The target is a Cro/Cl family transcriptional regulator from Xanthomonadales: MDIHPITKAEAIAAYGGNASALARALGITPSAIYQWPEGPVAEVHALKLRFVLKPDVFGQMGQGTGSEAA

The starting antibody Fv, its heavy (HC) and light (LC) chains each numbered sequentially, is: VH: EVQLVESGGGLVQPGGSLRLSCAASGFTSDVYSEHWVRQAPGKGLEWVARILADGSGIRYADSVKGRFTISADTSKNTAYLQMNSLRAEDTAVYYCSRIEVEEYSLAQVWGQGTLVTVSS VL: DIQMTQSPSSLSASVGDRVTITCRASQDVGSYLAWYQQKPGKAPKLLIYSYDTLASGVPSRFSGSRSGTDFTLTISSLQPEDFATYYCQQMYSSPWTFGQGTKVEIK

Here is the predicted structure of the unmutated complex.
Amino acid sequence: MDIHPITKAEAIAAYGGNASALARALGITPSAIYQWPEGPVAEVHALKLRFVLKPDVFGQMGQGTGSEAA
Amino acid sequence: EVQLVESGGGLVQPGGSLRLSCAASGFTSDVYSEHWVRQAPGKGLEWVARILADGSGIRYADSVKGRFTISADTSKNTAYLQMNSLRAEDTAVYYCSRIEVEEYSLAQVWGQGTLVTVSS
Amino acid sequence: DIQMTQSPSSLSASVGDRVTITCRASQDVGSYLAWYQQKPGKAPKLLIYSYDTLASGVPSRFSGSRSGTDFTLTISSLQPEDFATYYCQQMYSSPWTFGQGTKVEIK
Repeated sequence: MDIHPITKAEAIAAYGGNASALARALGITPSAIYQWPEGPVAEVHALKLRFVLKPDVFGQMGQGTGSEAA
Repeated sequence: EVQLVESGGGLVQPGGSLRLSCAASGFTSDVYSEHWVRQAPGKGLEWVARILADGSGIRYADSVKGRFTISADTSKNTAYLQMNSLRAEDTAVYYCSRIEVEEYSLAQVWGQGTLVTVSS
Repeated sequence: DIQMTQSPSSLSASVGDRVTITCRASQDVGSYLAWYQQKPGKAPKLLIYSYDTLASGVPSRFSGSRSGTDFTLTISSLQPEDFATYYCQQMYSSPWTFGQGTKVEIK
């Protein structure tokens, strides 16, 4: 499966750097996000972000290019 | 038991208006996207519009842009498609569909469809 | 808009046959492709998302694959209940366009 992983940094950036906003959207606590390791988020969160929460951001991310991070 | 039920279809003259409703029941998640997809008689599927659960992320197909408006009333668990300036080519069965994440997989539920006929 | 072109438009096959349906995107859609099954008079049903991930409850005889912008739905051993029309849909960029459909008839 060749899906670009959504990283912790990318997920937080999609919410303007606001981890609390991301947490509310995902239905988890900000503390849980703080404890995430750097790198790819868990698949359940990636599915929510990609298809339900931010499809215009993560549907167009492409395969690891920085130019799509706007 | 989750369910989507479309209503509001019917016969309307060209240039007329119609409002479709998509009533949701049995869903427990506040994290979803709502879509309208239509199918002209004997034809394929055409994606029409999307709205996200928070009311953001509204997008339309070019064929309906400027004429159709998608909205939602979360207090009634209902999404709407306001269709104005209707044309014969808008004749179709209109389905609503909800995409959500259930456990570790994508889940998609569809309604039964409501028929819109635009004819003189 | 991204065009999705399916082939063939229709096919006939026997129970037990391997069936392959192709969907080509007019531009790169990454992995964001879904496959649907629709039976006459019914709403579509999601089969596969992210090009190769089976939706819950979908039999393992269904599978998806990708080569660049070409996507393939495979039914490894066709069953009588698989008589239907199949659609692909890209979920990469709005509008989330569908292919024109492939009708599978069982002989």

All structures and effects on binding described here are computational predictions, not measurements.

The first mutant, LC Y49L, S50D and Y51V, is expected to hurt binding. In the starting template, framework Y49 grazes target L47, while in CDR-L2, S50 skims target M1, I3 and F51, and Y51 rests on M1. The mutant has no reliable pose, so the cause is unclear.

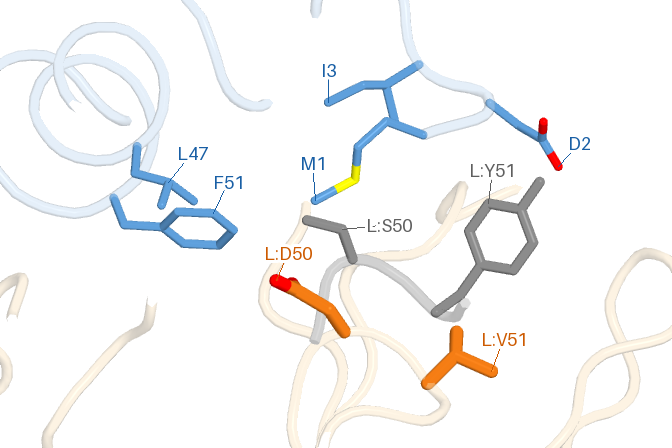
LC S50D and Y51V near target M1, I3 and F51, with old side chains gray, new ones orange and target residues blue. Throughout, dashed lines are the polar contacts of just the one model drawn; a bond that most other predictions lack is treated as absent in the text.

Combining HC L106Y with LC Y92H and S94F is expected to hurt. In the template, HC L106 (CDR-H3) lies against target F51; in CDR-L3, Y92 covers target G59 and Q60, and S94 brushes D56. The larger rings at 106 and 94 may not fit, though no dependable pose emerges to show this.

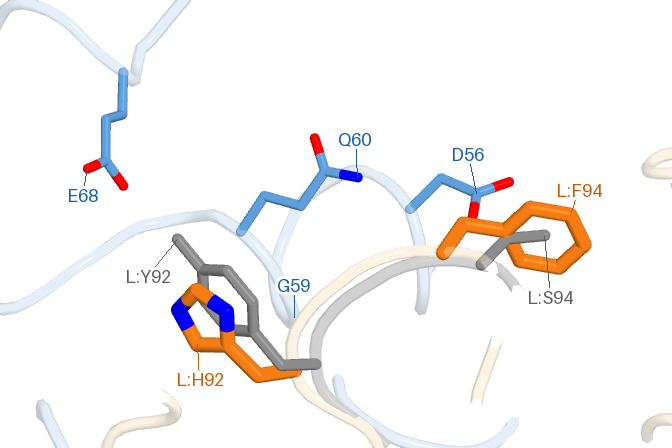
LC Y92H and S94F overlaid on the template's pose, beside target D56, G59 and Q60.

HC E100V and V101W, both in CDR-H3, are expected to hurt. E100 only grazes target V52, but V101 sits against target L47 and K48, where tryptophan may be too bulky. The mutant's placement is uncertain.

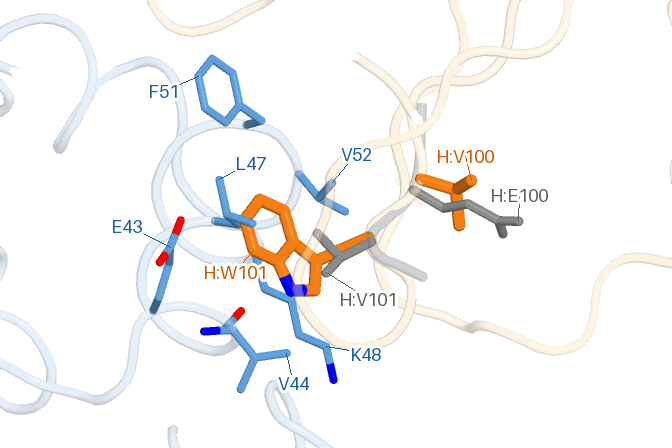
HC E100V and V101W overlaid on the template's pose, near target L47, K48 and V52.

HC L52N with LC D52S is expected to help greatly, and this mutant becomes the template. In CDR-H2, leucine lay against target P55; asparagine instead contacts target L53 and hydrogen-bonds to its backbone. HC R50 trades its salt bridge to target D56 for a bond to the V52 backbone and packing on P55. LC 52 gives up a faint touch on target M1. The backbone bonds plausibly explain the gain, although neither change is tested alone.

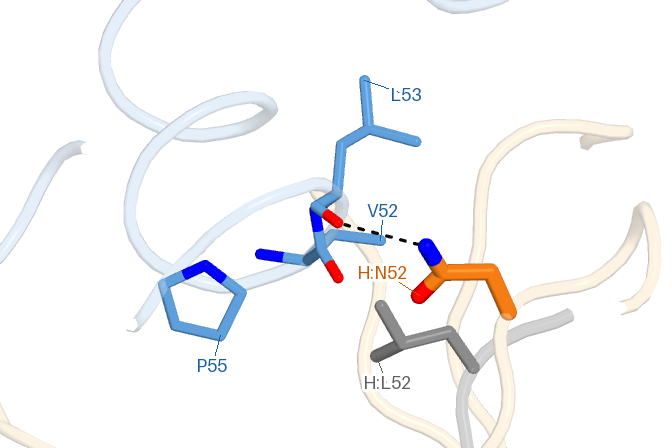
HC L52N beside target V52, L53 and P55.

A mutant carrying HC Y32T, HC Y104N and LC G30S is expected to make little difference, so the template stays. HC 32 still skims target V52, and LC 30 loses a slight contact with target Q63. In CDR-H3, N104 keeps the tyrosine's packing on target E43 and adds a bond to the V44 backbone, suggesting that the ring is dispensable.

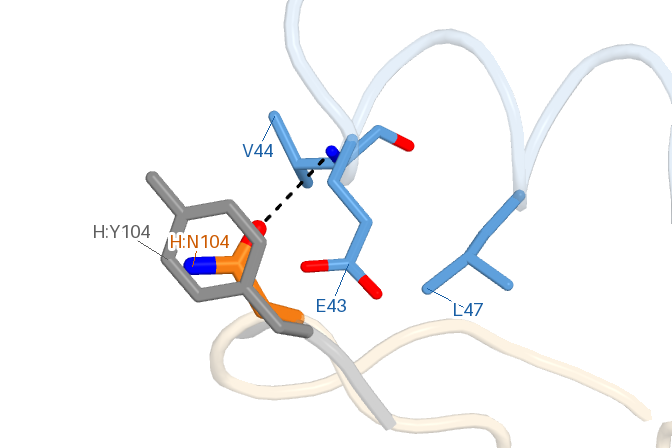
HC Y104N beside target E43, V44 and L47.

Together, HC Y104K, HC L106Y and LC W96I are expected to hurt severely. They replace residues that lie against target E43, F51 and P55, respectively. Lysine could in principle pair with E43, but disturbing the nonpolar contacts may outweigh that; no trustworthy pose is found.

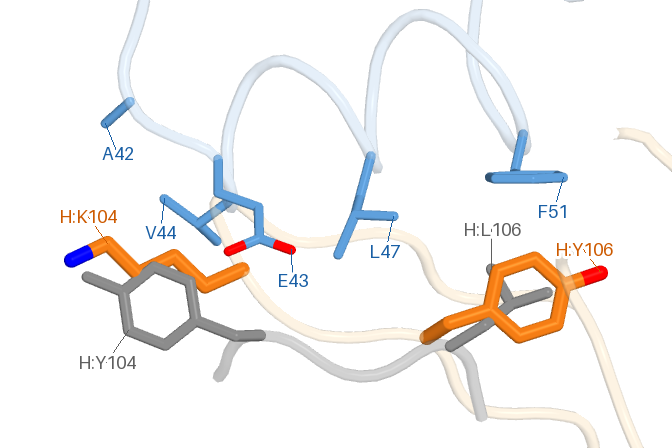
HC Y104K and L106Y overlaid on the template's pose, near target E43 and F51.

HC V31Y with LC Y51H is expected to hurt considerably. In CDR-H1, valine nestles among target L26, K48 and L53, whereas tyrosine lies along A25, L26 and G27. LC H51 preserves the tyrosine's hydrogen bond and packing with target D2. The likelier cause is therefore HC 31, whose ring seems too large for the valine's niche.

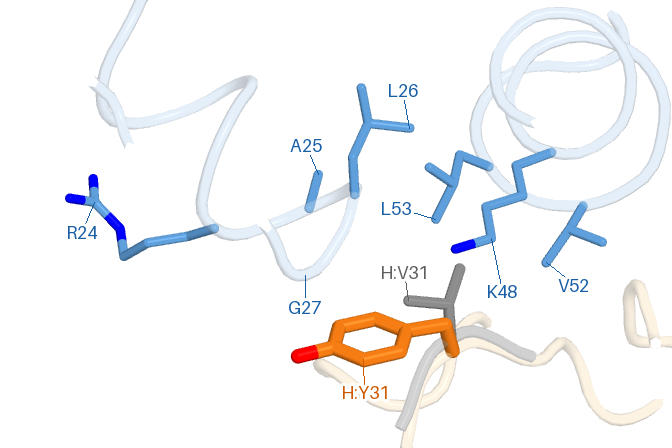
HC V31Y among target A25, L26, G27, K48 and L53.

Pairing HC L106Y with LC T53I is expected to hurt badly. The original residues contact target F51 and M1, respectively. Every mutant so far with HC Y106 lacks a credible pose, which casts suspicion on that tyrosine without isolating it.

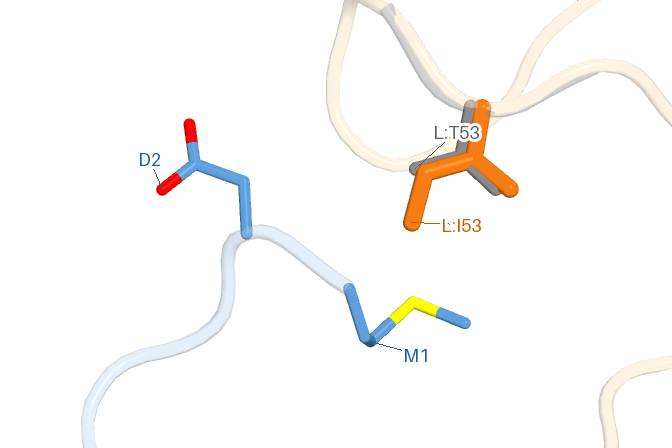
LC T53I overlaid on the template's pose, near target M1 and D2.

The changes HC N52D and I99M are expected to hurt sharply. The antibody docks differently: D52 meets target N18 instead of L53, and M99 grazes target G16 instead of F51 and V52. Aspartate resembles asparagine in shape but has no side-chain donor for a backbone carbonyl, which may explain the loss.

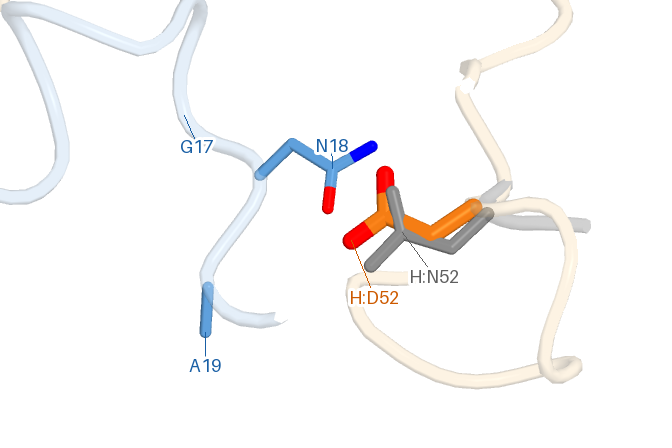
HC N52D near target G17, N18 and A19, with the template overlaid on the mutant's pose.

HC S29D, HC Y104S and LC S93R are expected to help, and all enter the template. HC 29 has no steady contact before or after. HC S104 replaces packing on target E43 with light touches on E43, V44 and L47, while LC R93 brushes target Q60 as well as D56. Arginine may complement the acidic D56, but these faint contacts do not clearly explain the gain.

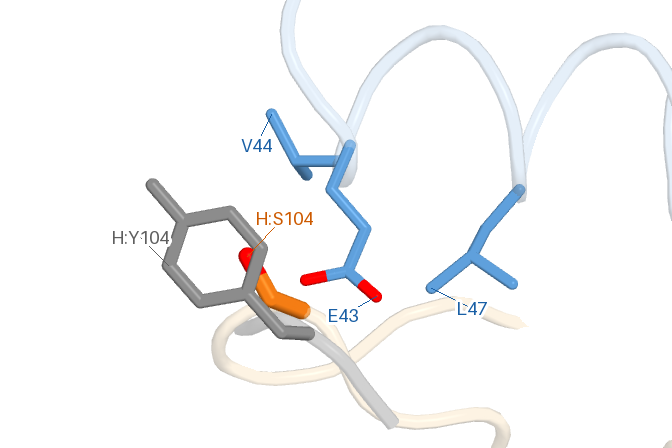
HC Y104S beside target E43, V44 and L47.

With HC A53N and LC Y32A, the changes are expected to hurt. HC 53 makes no lasting contact in either form. In CDR-L1, Y32 lies against target I3, R50 and F51 and bonds to the H4 backbone, whereas alanine merely grazes G59. Leaving this largely nonpolar patch uncovered is the probable cost.

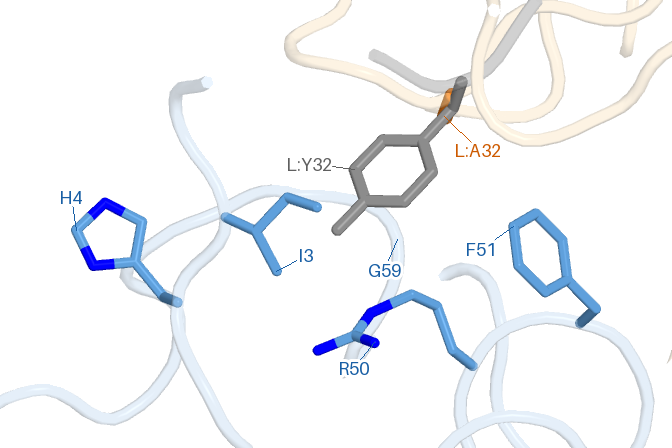
LC Y32A among target I3, H4, R50, F51 and G59.

The LC changes G30S, Y32L and Y51A are expected to help, and they are carried forward. L32 forgoes the bond to target H4 but retains I3, R50 and F51 and adds G59. S30 skims target D2, I3 and Q63, and LC 51 has no steady contact either way. LC S31 now bonds to target D2 and packs against I3, while HC S104 settles against E43. Leucine may fill the patch while letting its neighbor approach, though the credit cannot be divided.

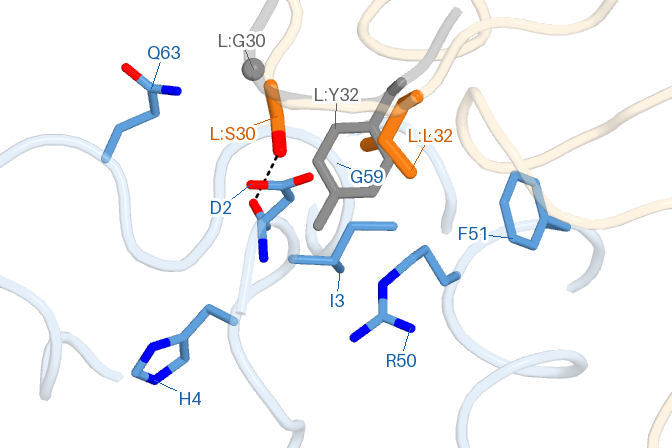
LC Y32L and G30S near target D2, I3, R50, F51 and G59.

Phenylalanine at both sites, HC Y32F and LC L32F, is expected to hurt. HC 32 still grazes target V52, and LC F32 reaches the same residues as leucine. However, LC S31 loses target D2 and I3, so the rigid ring may hold the loop away.

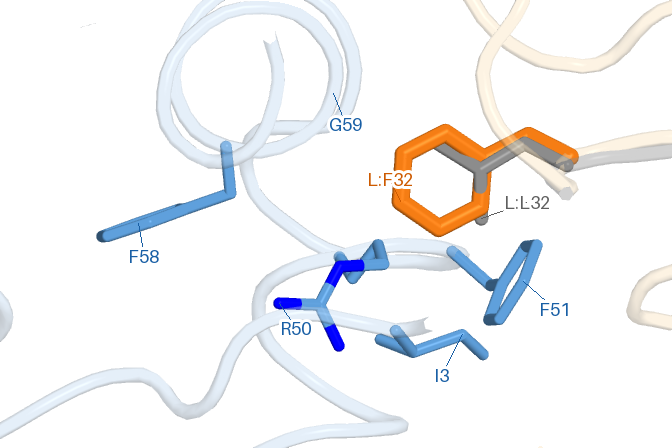
LC L32F among target I3, R50, F51 and G59.

HC Y32M with LC Y92L and S94K is expected to hurt substantially. HC 32 keeps its faint touch on target V52. LC L92 retains target G59 but not Q60 or Q63. LC S94 bonded to target D56 through both backbone and side chain, whereas lysine only brushes E68. A short hydroxyl group seems to suit D56 better than a long, oppositely charged side chain.

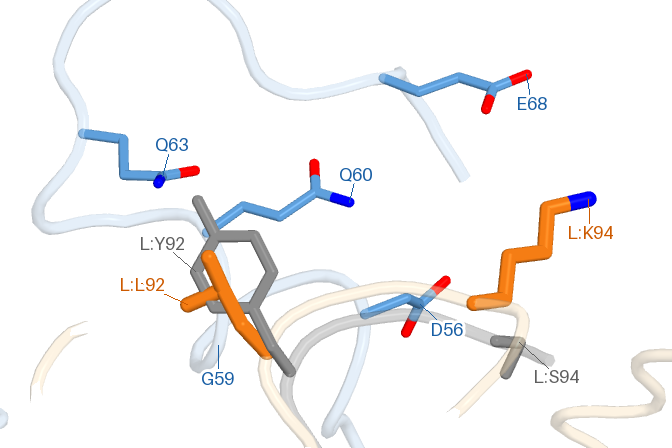
LC Y92L and S94K near target D56, G59, Q60, Q63 and E68.

The polar pair HC L106Q and LC L32S is expected to hurt markedly. HC Q106 still meets target F51, but LC S32 exchanges the leucine's packing for a bond to the target G59 backbone. The pose shifts, and despite new contacts elsewhere, HC V101 loses target V44 and LC S31 its bond to D2. Polar groups probably make poor replacements for the leucines around F51.

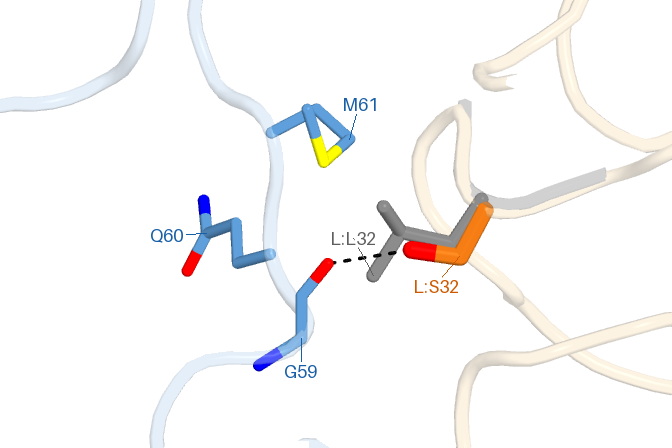
LC L32S near target G59, Q60 and M61, with the template overlaid on the mutant's pose.

Introducing HC V101T, HC L106W and LC D28Y is expected to hurt. In a different pose, HC 101 leaves target V44, L47 and K48 for Y15 and R24, and HC 106 leaves F51 for G16. LC 28 swaps its bond to target Q63 for bonds to H4 and E10. The original helical surface may not accept a more polar, bulkier CDR-H3.

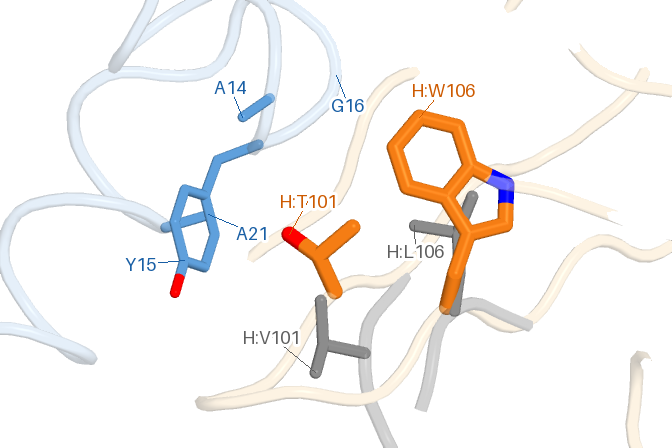
HC V101T and L106W near target Y15 and G16, with the template overlaid on the mutant's pose.

HC R59N with LC S30Q and L32D is expected to hurt heavily. HC 59 loses its salt bridge to target D56, and LC 30 remains peripheral. LC D32 forms a salt bridge with target R50 and still touches F51, but releases I3 and G59. LC R66 also loses its bridge to target D2. The new charge pair apparently cannot repay these losses.

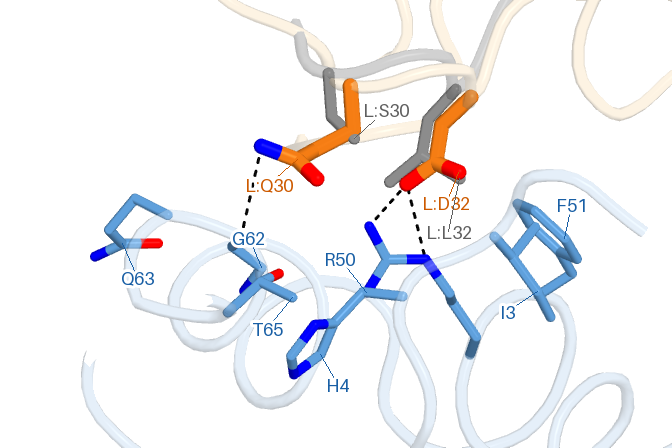
LC L32D and S30Q near target I3, H4, R50, F51 and Q63.

The best design overall carries HC S29D, L52N and Y104S with LC G30S, Y32L, Y51A, D52S and S93R. It has a confidently modelled interface and is predicted to bind far better than the start: VH: EVQLVESGGGLVQPGGSLRLSCAASGFTDDVYSEHWVRQAPGKGLEWVARINADGSGIRYADSVKGRFTISADTSKNTAYLQMNSLRAEDTAVYYCSRIEVEESSLAQVWGQGTLVTVSS VL: DIQMTQSPSSLSASVGDRVTITCRASQDVSSLLAWYQQKPGKAPKLLIYSASTLASGVPSRFSGSRSGTDFTLTISSLQPEDFATYYCQQMYRSPWTFGQGTKVEIK

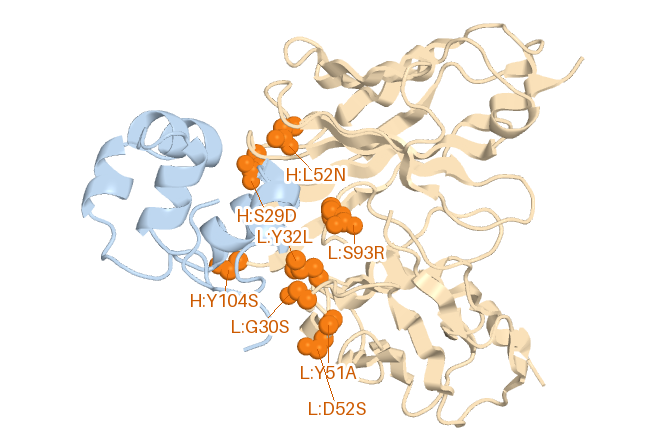
The final complex, with the target pale blue, the binder pale orange and side chains that differ from the start as orange spheres.

The predictions favor compact nonpolar side chains on the target's helical surface: leucines at LC 32 and HC 106, with LC M91, around target F51, and valines at HC 101 (target V44, L47, K48) and HC 31 (target L26, K48, L53). Aromatic rings appear suitable at LC Y92, over target G59, Q60 and Q63, and LC W96, on target P55. The favored polar contacts come from HC N52 and R50 to the target L53 and V52 backbone, HC R59 and LC S94 to target D56, and LC S31 and R66 to target D2. A small polar residue suffices at HC 104.

With the caveat that every mutant combines changes, the predictions disfavor large rings at HC 31, 101 and 106, aspartate at HC 52, tiny or charged side chains at LC 32, and changes that sacrifice the bonds to target D56 and D2.